# A nanobody interface with a Sphingomonadaceae lipoprotein

Target, a membrane lipoprotein lipid attachment site-containing protein from Sphingomonadaceae: MRIILIFVAMLALSGCSGQETVSIPLDRSGGFRDGYLVQVNRGGTVKWNGQKLDDAEFKTYVRQYAALPEGAGRLWVEFEPQAPSDRALFVRKQIVESGLCQQQRCVEGEWGAKRPVVN

Starting nanobody (VHH): QVQLVESGGGLVQVGGSLRLSCVVSGSIPALFIMGWYRQAPGKRREMVADIFFPRIKNYAGSVKGRFTISRDNAKKTSYLQMNNVKPEDTGVYYCRLLMGSDYWGQGTQVTVSS

Co-folded model of the target and the binder:
């Protein structure tokens, strides 16, 4: 009885801590975008609105962007087909861990989608 | 108290150039977005350009390649350089500062004439 309650509590804690998923909601529409765009190419290079960032810069900018209020807009992310899986995991993890997705401010788009920037 | 003051609006001929300025009074943190929006009569306010400070810029598709946003951080001033202006660029241009709160200037009129 007491051991079962401990296991349930541990599973609940593991569930909560394990819910920071590495998946980001996908938008396949051809609509507009708000906010900013992160792109990861086949070489594993990360660009933010076309500017190349190293990993330390990317971590810092994602954290800073997540700290801005909702009016800053969402962070869109696109992965080139065949982008290295470890690079895609790294970028998704930073975006999720920043809290952007909990704020409903993260979105994954199709690579190369033409989305006019609005708002 | 934070205040934004735009200047530099006016009449400009099609194909011409104009530079808008936005001066921020008050304290600005290290983390912010600063930018420009515009509104034509009867239309919604639309984003023109912004900077996620210090160096990540964002442009509306209709102005990319013609307009340049920049910032003089020492003067707390943002600039919008408008080149090769078109009639569709006519409107009231608003400076925006997004930090802990959302701040807007009073607007400056830009009128593009033939």
């Amino acid at each position: 009885m007491r051991i079962i309650l401990i296991f349930v509590a541990m599973l609940a804690l593991s569930g909560c801590s394990g819910q920071e998923t590495v998946s980001i909601p996908l938008d396949r529409s051809g609509g507009f975008r708000d906010g900013y765009l992160v792109q990861v190419n086949r070489g594993g290079t990360v660009k933010w609105n076309g500017q190349k960032l190293d990993d330390a810069e990317f971590k810092t900018y994602v954290r800073q962007y997540a700290a801005l209020p909702e009016g800053a807009g969402r962070l869109w992310v696109e992965f080139e087909p065949q982008a290295p899986s470890d690079r895609a995991l790294f970028v998704r993890k930073q975006i999720v861990e920043s809290g952007l997705c909990q704020q409903q401010r993260c979105v994954e788009g199709e690579w190369g989608a033409k989305r006019p920037v609005v708002n | 108290q934070v205040q934004l003051v735009e200047s530099g609006g006016g009449l400009v001929q099609v194909g011409g150039s104009l530079r808008l300025s936005c001066v921020v009074s008050g304290s600005i943190p290290a983390l912010f977005i600063m930018g420009w929006y515009r509104q034509a009569p009867g239309k919604r306010r639309e984003m023109v350009a912004d900077i996620f400070f210090p160096r990540i810029k964002n442009y509306a598709g209709s102005v990319k390649g013609r307009f340049t946003i920049s910032r003089d951080n020492a003067k707390k001033t943002s600039y919008l350089q408008m080149n090769n202006v078109k009639p569709e660029d006519t409107g009231v241009y608003y400076c925006r500062l997004l930090m802990g709160s959302d701040y807007w200037g009073q607007g400056t009129q830009v009128t593009v004439s033939s």

The site spans the target's strand residues Tyr36 and Trp48, neighbouring loops, and a largely helical stretch from Tyr61 to Ala72. The binder's CDR2 lies across both strands and helix, while CDR1 and CDR3 meet the helical stretch. Numbering is sequential along each chain and follows no antibody scheme. All structures are computed, and each effect comes from comparing predicted interfaces rather than from measurement.

## CDR2 and its flanking loops

Applied to the starting design, which is the first parent sequence, I56T is predicted to disfavor binding. Ile56 rests against target Tyr36, Trp48, Gln51 and Tyr61. Threonine adds a backbone hydrogen bond to Tyr36 but no longer reaches Gln51 or Tyr61, and binder Arg55 loses its bond to Gln51. This aromatic patch may prefer a nonpolar partner.

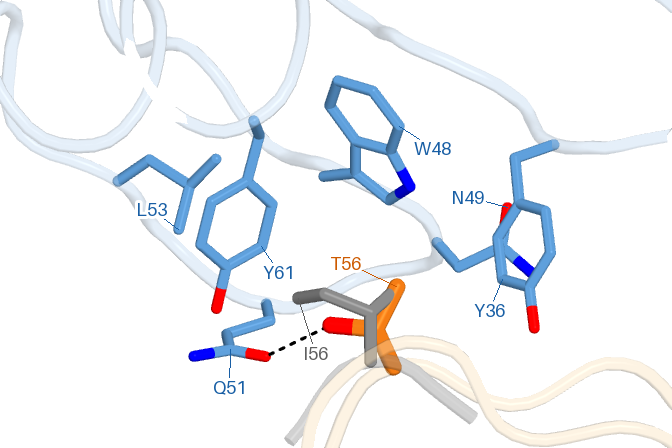
I56T, with the old side chain gray, the new one orange, and target residues including Tyr36, Trp48 and Tyr61 blue. Here and below, any dashes link polar atoms that lie close in one sampled model; the text follows the consensus of the predictions, so the two can differ.

For D50I/R55E, predicted binding moves sharply downward. In the parent sequence, Asp50 hydrogen-bonds to target Tyr36, and Arg55 engages target Gln51 and Glu57. The variant cannot be placed reliably. Losing the Tyr36 bond or bringing a negative charge near Glu57 could each contribute.

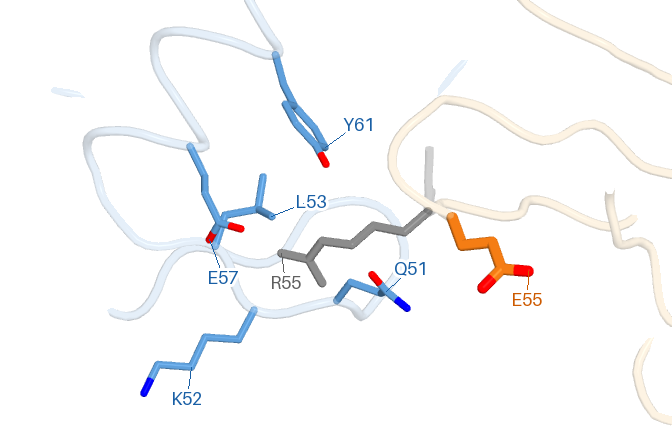
R55E, overlaid on the parent pose, near target Gln51 and Glu57.

With K57V/M99I in place, the modelled binder underperforms the parent sequence. Val57 keeps the backbone hydrogen bond to target Asn49, while position 99 gives up only a glancing contact with target Pro69. These small differences do not explain the decline.

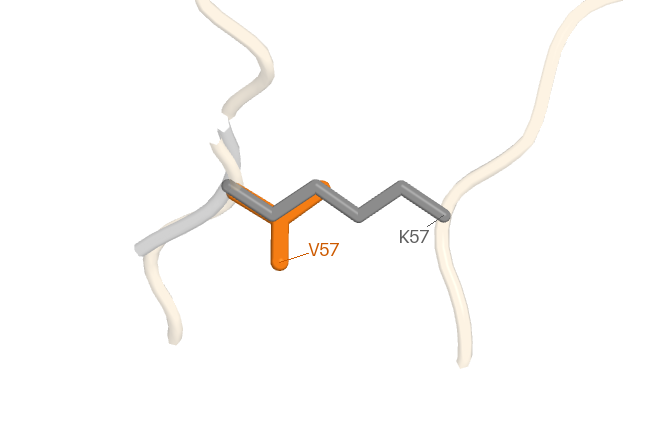
K57V, with no target residue close enough to draw.

Grafting L31K/D50S onto the parent sequence greatly loosens its predicted grip. Leu31 originally lies against target Gln64 and Leu68, and Asp50 bonds to target Tyr36. No dependable complex emerges for the variant. Lysine may suit the leucine neighbour poorly, or serine may be too short to reach the tyrosine.

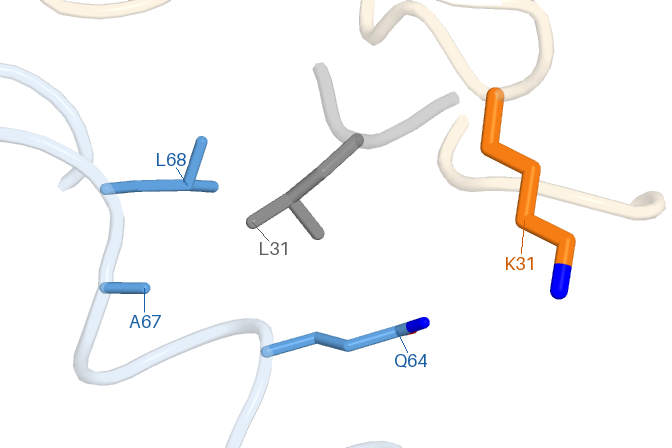
L31K, overlaid on the parent pose, beside target Gln64, Ala67 and Leu68.

Carrying F52W/R55I, the binder is severely impaired in computed binding. Phe52 sits centrally among target Tyr36, Trp48, Tyr61, Gln64, Tyr65 and Leu68, where tryptophan may be too bulky. Isoleucine also cannot reproduce the polar side-chain contacts of Arg55. The variant's placement is uncertain, and the two effects cannot be separated.

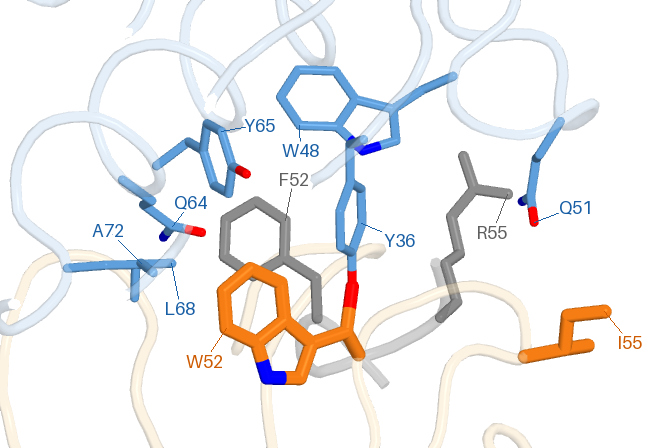
F52W/R55I, with target residues including Tyr36, Trp48, Gln51 and Tyr65.

For N58L/Y59K, the prediction is much weaker binding than the parent sequence. Asn58 hydrogen-bonds to target Asn49 and the Gly35 backbone while leaning on Tyr36, whereas Tyr59 only grazes target Val117. A leucine side chain cannot form those bonds, but without a trustworthy pose either mutation could be responsible.

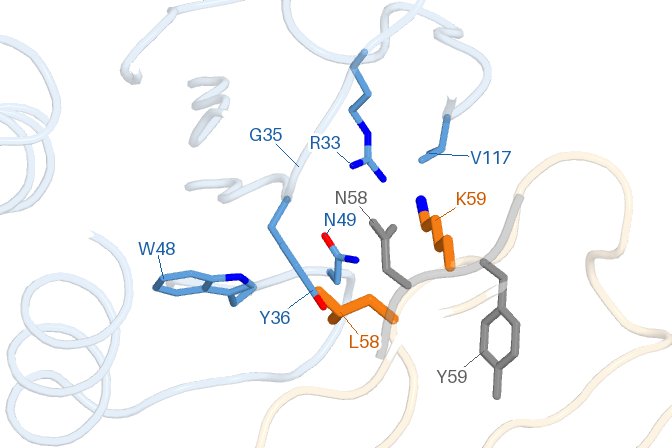
N58L/Y59K, overlaid on the parent pose, near target Gly35, Tyr36, Asn49 and Val117.

## The CDR3 edge

Applied to the parent sequence, M99S/S101G is predicted to favor binding. Ser99, like methionine, only brushes target Leu68 and Pro69. Gly101 gains a faint contact with Pro69, and binder Ile33 loses target Ala72. Smaller residues may let CDR3 settle more easily, although the contacts offer no clear cause. Both mutations are carried forward.

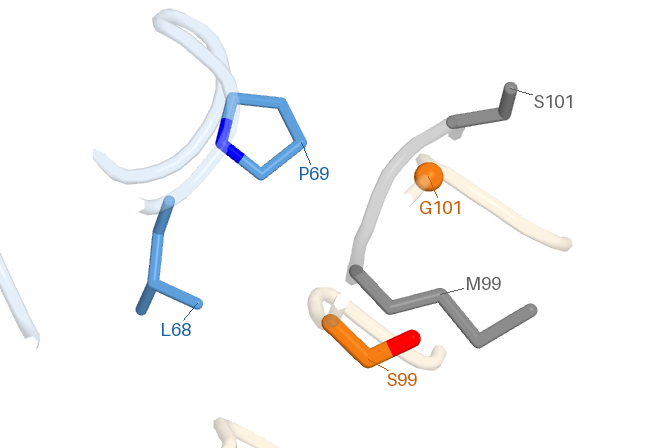
M99S/S101G beside target Leu68 and Pro69.

## The aromatic patch and its rim

For R55Y, predicted binding shows essentially no shift. Arg55 here forms a salt bridge with target Glu57 and hydrogen bonds involving Gln51, Lys52 and Tyr61. Tyrosine makes no persistent contact, while binder Asp50 gains packing against target Tyr36. The arginine's contacts therefore seem dispensable in this background. The parent sequence is retained.

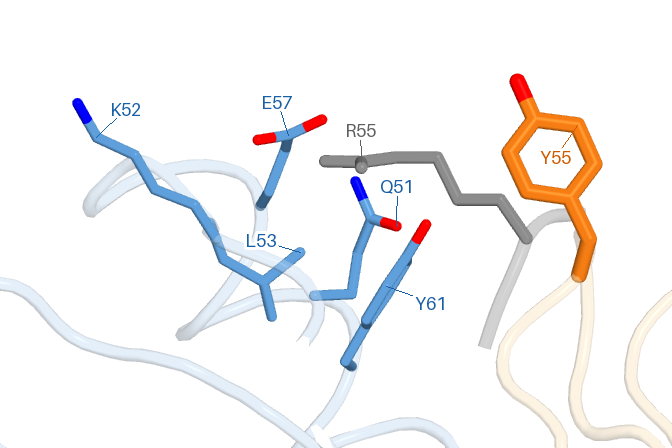
R55Y near target Gln51, Lys52, Glu57 and Tyr61.

With F52I/I56L in place, the binder is expected to fall far short of the parent sequence. Ile52 keeps only target Tyr36 and Tyr65 from the broad footprint of phenylalanine. Leu56 gains target Gln51 but loses Tyr36 and Leu53. Both replacements are hydrophobic, which suggests that shape matters as well.

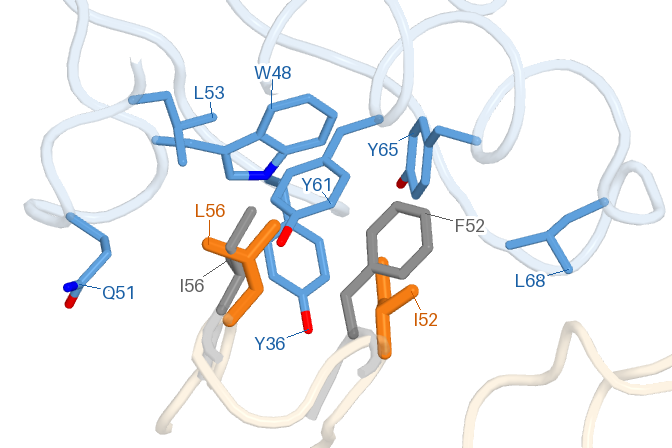
F52I/I56L among target Tyr36, Trp48, Tyr61 and Tyr65.

Grafting I56M/S99R onto the parent sequence loosens its modelled grip. Met56 keeps the partners of isoleucine, adding target Gln51 and a backbone hydrogen bond to Tyr36. Arg99 merely skims target Pro69, and binder Ile33 loses target Tyr65. Added contacts thus do not guarantee a gain, though neither mutation is isolated.

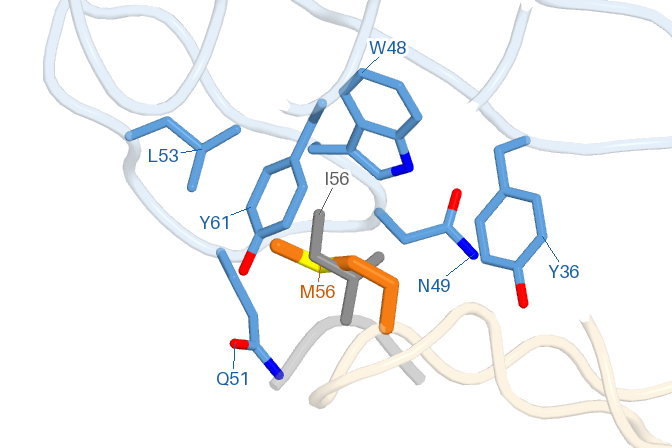
I56M among target Tyr36, Trp48, Gln51 and Tyr61.

Carrying F53L, the binder is improved in predicted binding. Phe53 in CDR2 hardly reaches target Tyr61, whereas leucine settles against it, perhaps fitting beside the ring more readily. Binder Ile33 trades target Tyr65 for Ala72, Ile56 gains target Gln51, and Phe52 releases target Tyr61. F53L joins the parent sequence.

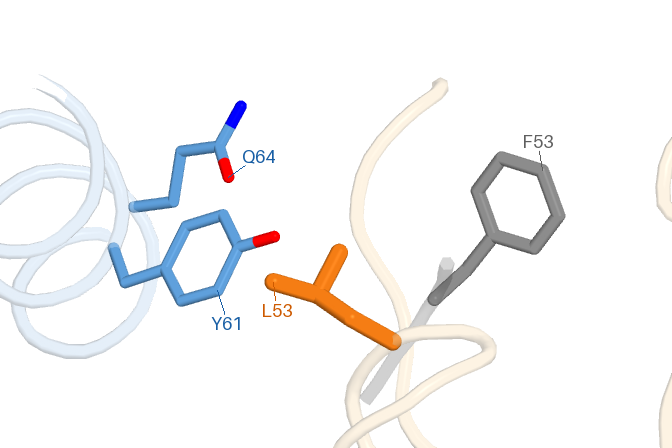
F53L beside target Tyr61 and Gln64.

## Around target Tyr36 and Pro69

For N58D, the computed verdict is weakened binding. Aspartate keeps the bond to target Asn49 and gains a salt bridge with target Arg33, but loses the bond to the Gly35 backbone. Binder Ile33, Met47 and Ile56 also shed contacts. The amide of asparagine can donate a hydrogen bond, which may matter more here than charge pairing.

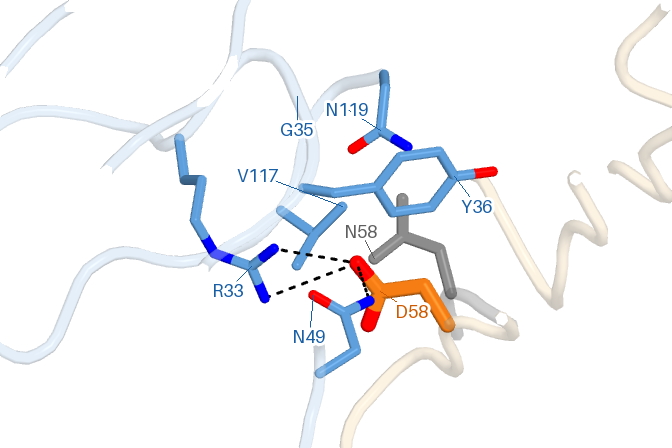
N58D near target Arg33, Gly35, Tyr36 and Asn49.

Applied to the parent sequence, I51F is predicted to disfavor binding. Position 51 goes from a marginal contact with target Tyr36 to a backbone hydrogen bond, but binder Ile33 loses target Leu68 and Ala72. The larger ring may disturb the neighbouring CDR1.

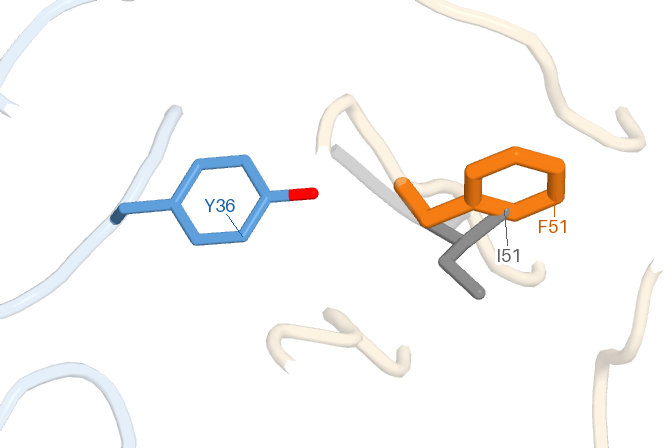
I51F beside target Tyr36.

For M34I/S99N, predicted binding moves neither up nor down appreciably. Position 34 in CDR1 has no stable target contact with either residue, and Asn99 stays peripheral, lightly touching target Leu68 as well as Pro69. Neither mutation is kept.

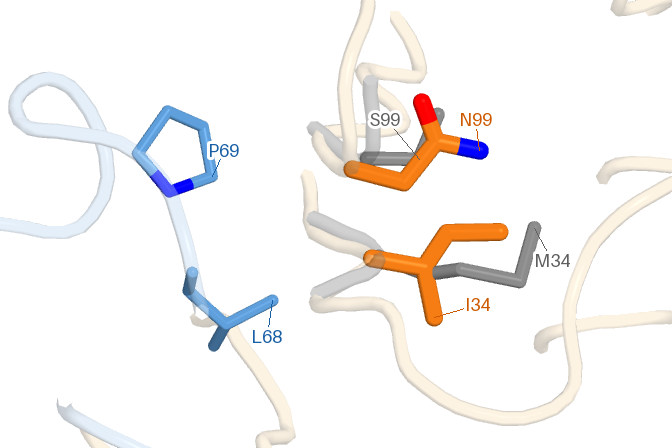
M34I/S99N, with target Leu68 and Pro69.

With I56K/L98F in place, the modelled binder greatly underperforms the parent sequence. Ile56 normally occupies the aromatic patch, and Leu98 in CDR3 lies against target Gly71 and Ala72. The variant has no reliable arrangement on the target. A buried charge at 56 and crowding at 98 are both plausible causes.

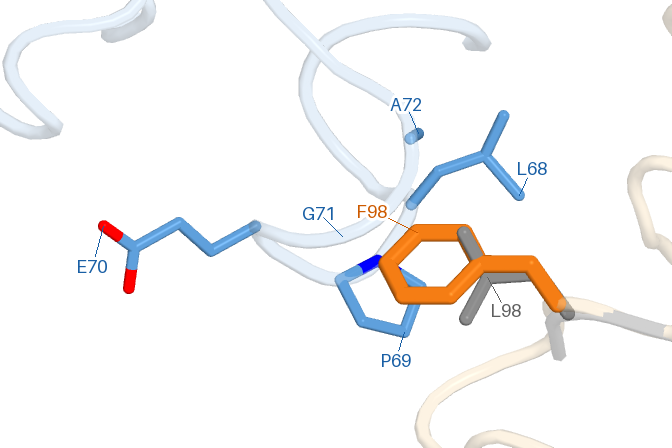
L98F, overlaid on the parent pose, near target Pro69, Gly71 and Ala72.

## Along the CDR2 face

Grafting F52L/I56V onto the parent sequence improves its predicted grip. Leu52 retains target Tyr36, Trp48 and Tyr65, including the backbone bond to Tyr36, but releases Gln64 and Leu68. Val56 exchanges target Tyr61 for Asn49. Binder Leu31 now reaches target Tyr61 and Tyr65, and Ile33 reaches target Tyr36, although Arg55 loses its salt bridge. The smaller pair may make room for CDR1, and both mutations are carried forward.

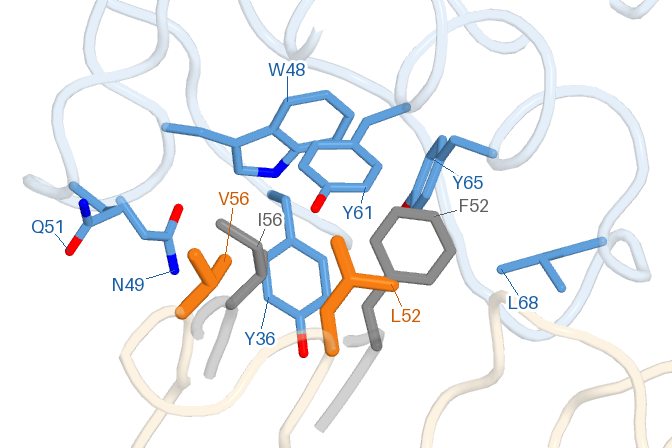
F52L/I56V among target Tyr36, Trp48, Asn49 and Tyr65.

Carrying R55I, the binder is strongly impaired in predicted binding. The hydrogen bond to target Gln51 becomes simple packing, and binder Leu31 and Ile33 lose their new tyrosine contacts. Since Tyr55 is tolerated in an earlier background, the lost bond may not be the whole cause. Isoleucine, branched near the backbone, may distort the loop.

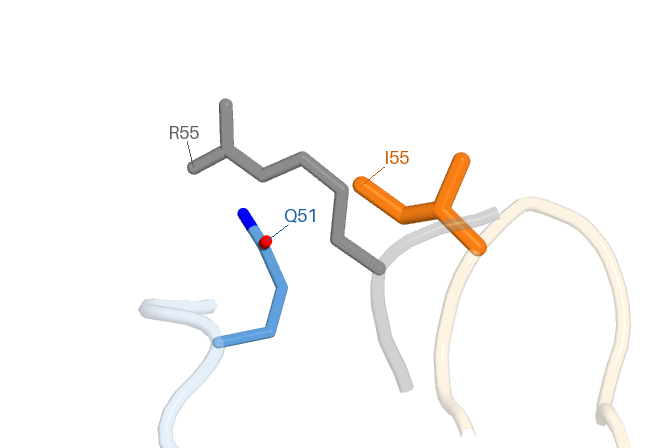
R55I beside target Gln51.

For Y59W, the prediction is much weaker binding than the parent sequence. Either ring only grazes target Val117, so local contacts do not explain the drop. Binder Val56 gains target Tyr61, but Leu31 and Ile33 again lose the target tyrosines, suggesting an indirect shift in how the binder sits.

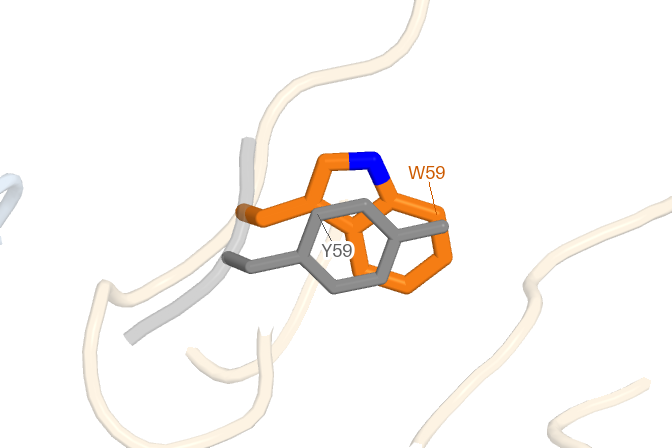
Y59W, with no target residue near enough to show.

## The assembled interface

The best design carries F52L/F53L/I56V/M99S/S101G. It is predicted to bind far better than the starting design, and its interface is modelled with confidence.

Final sequence: QVQLVESGGGLVQVGGSLRLSCVVSGSIPALFIMGWYRQAPGKRREMVADILLPRVKNYAGSVKGRFTISRDNAKKTSYLQMNNVKPEDTGVYYCRLLSGGDYWGQGTQVTVSS

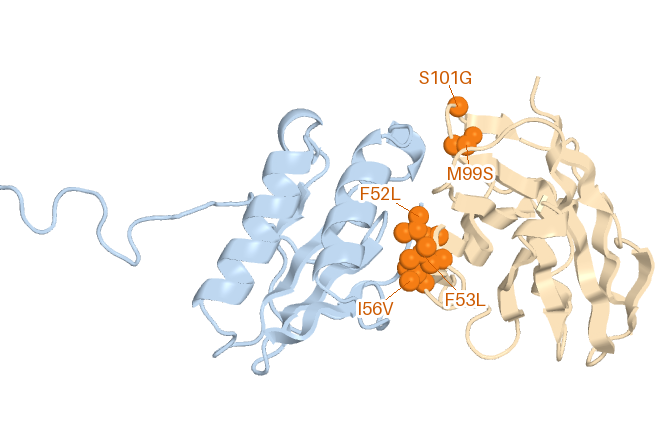
The final complex, with the target pale blue, the binder pale orange, and side chains that differ from the start as orange spheres.

The predictions favor moderately sized aliphatic side chains against target Tyr36, Trp48, Tyr61 and Tyr65. On the binder these are Leu52 paired with Val56, Leu53, and the CDR1 residues Leu31 and Ile33. Beside them, binder Asp50, Arg55, Asn58 and the Lys57 backbone supply hydrogen bonds, with an amide preferred to an acid at 58. At the edges, binder Met47 covers target Val117 and Asn119, binder Leu98 covers target Pro69, Gly71 and Ala72, and the small CDR3 pair Ser99 and Gly101 is favored.

Single mutations argue against Phe51, Ile55, Thr56, Asp58 and Trp59 in the binder. Larger rings at 52 or 98, lysine at 31 or 56, and replacement of Asp50 also look unfavorable, although they appear only in double mutants. Overall, the predictions favor a CDR2 that fits the aromatic patch while leaving CDR1 able to reach it.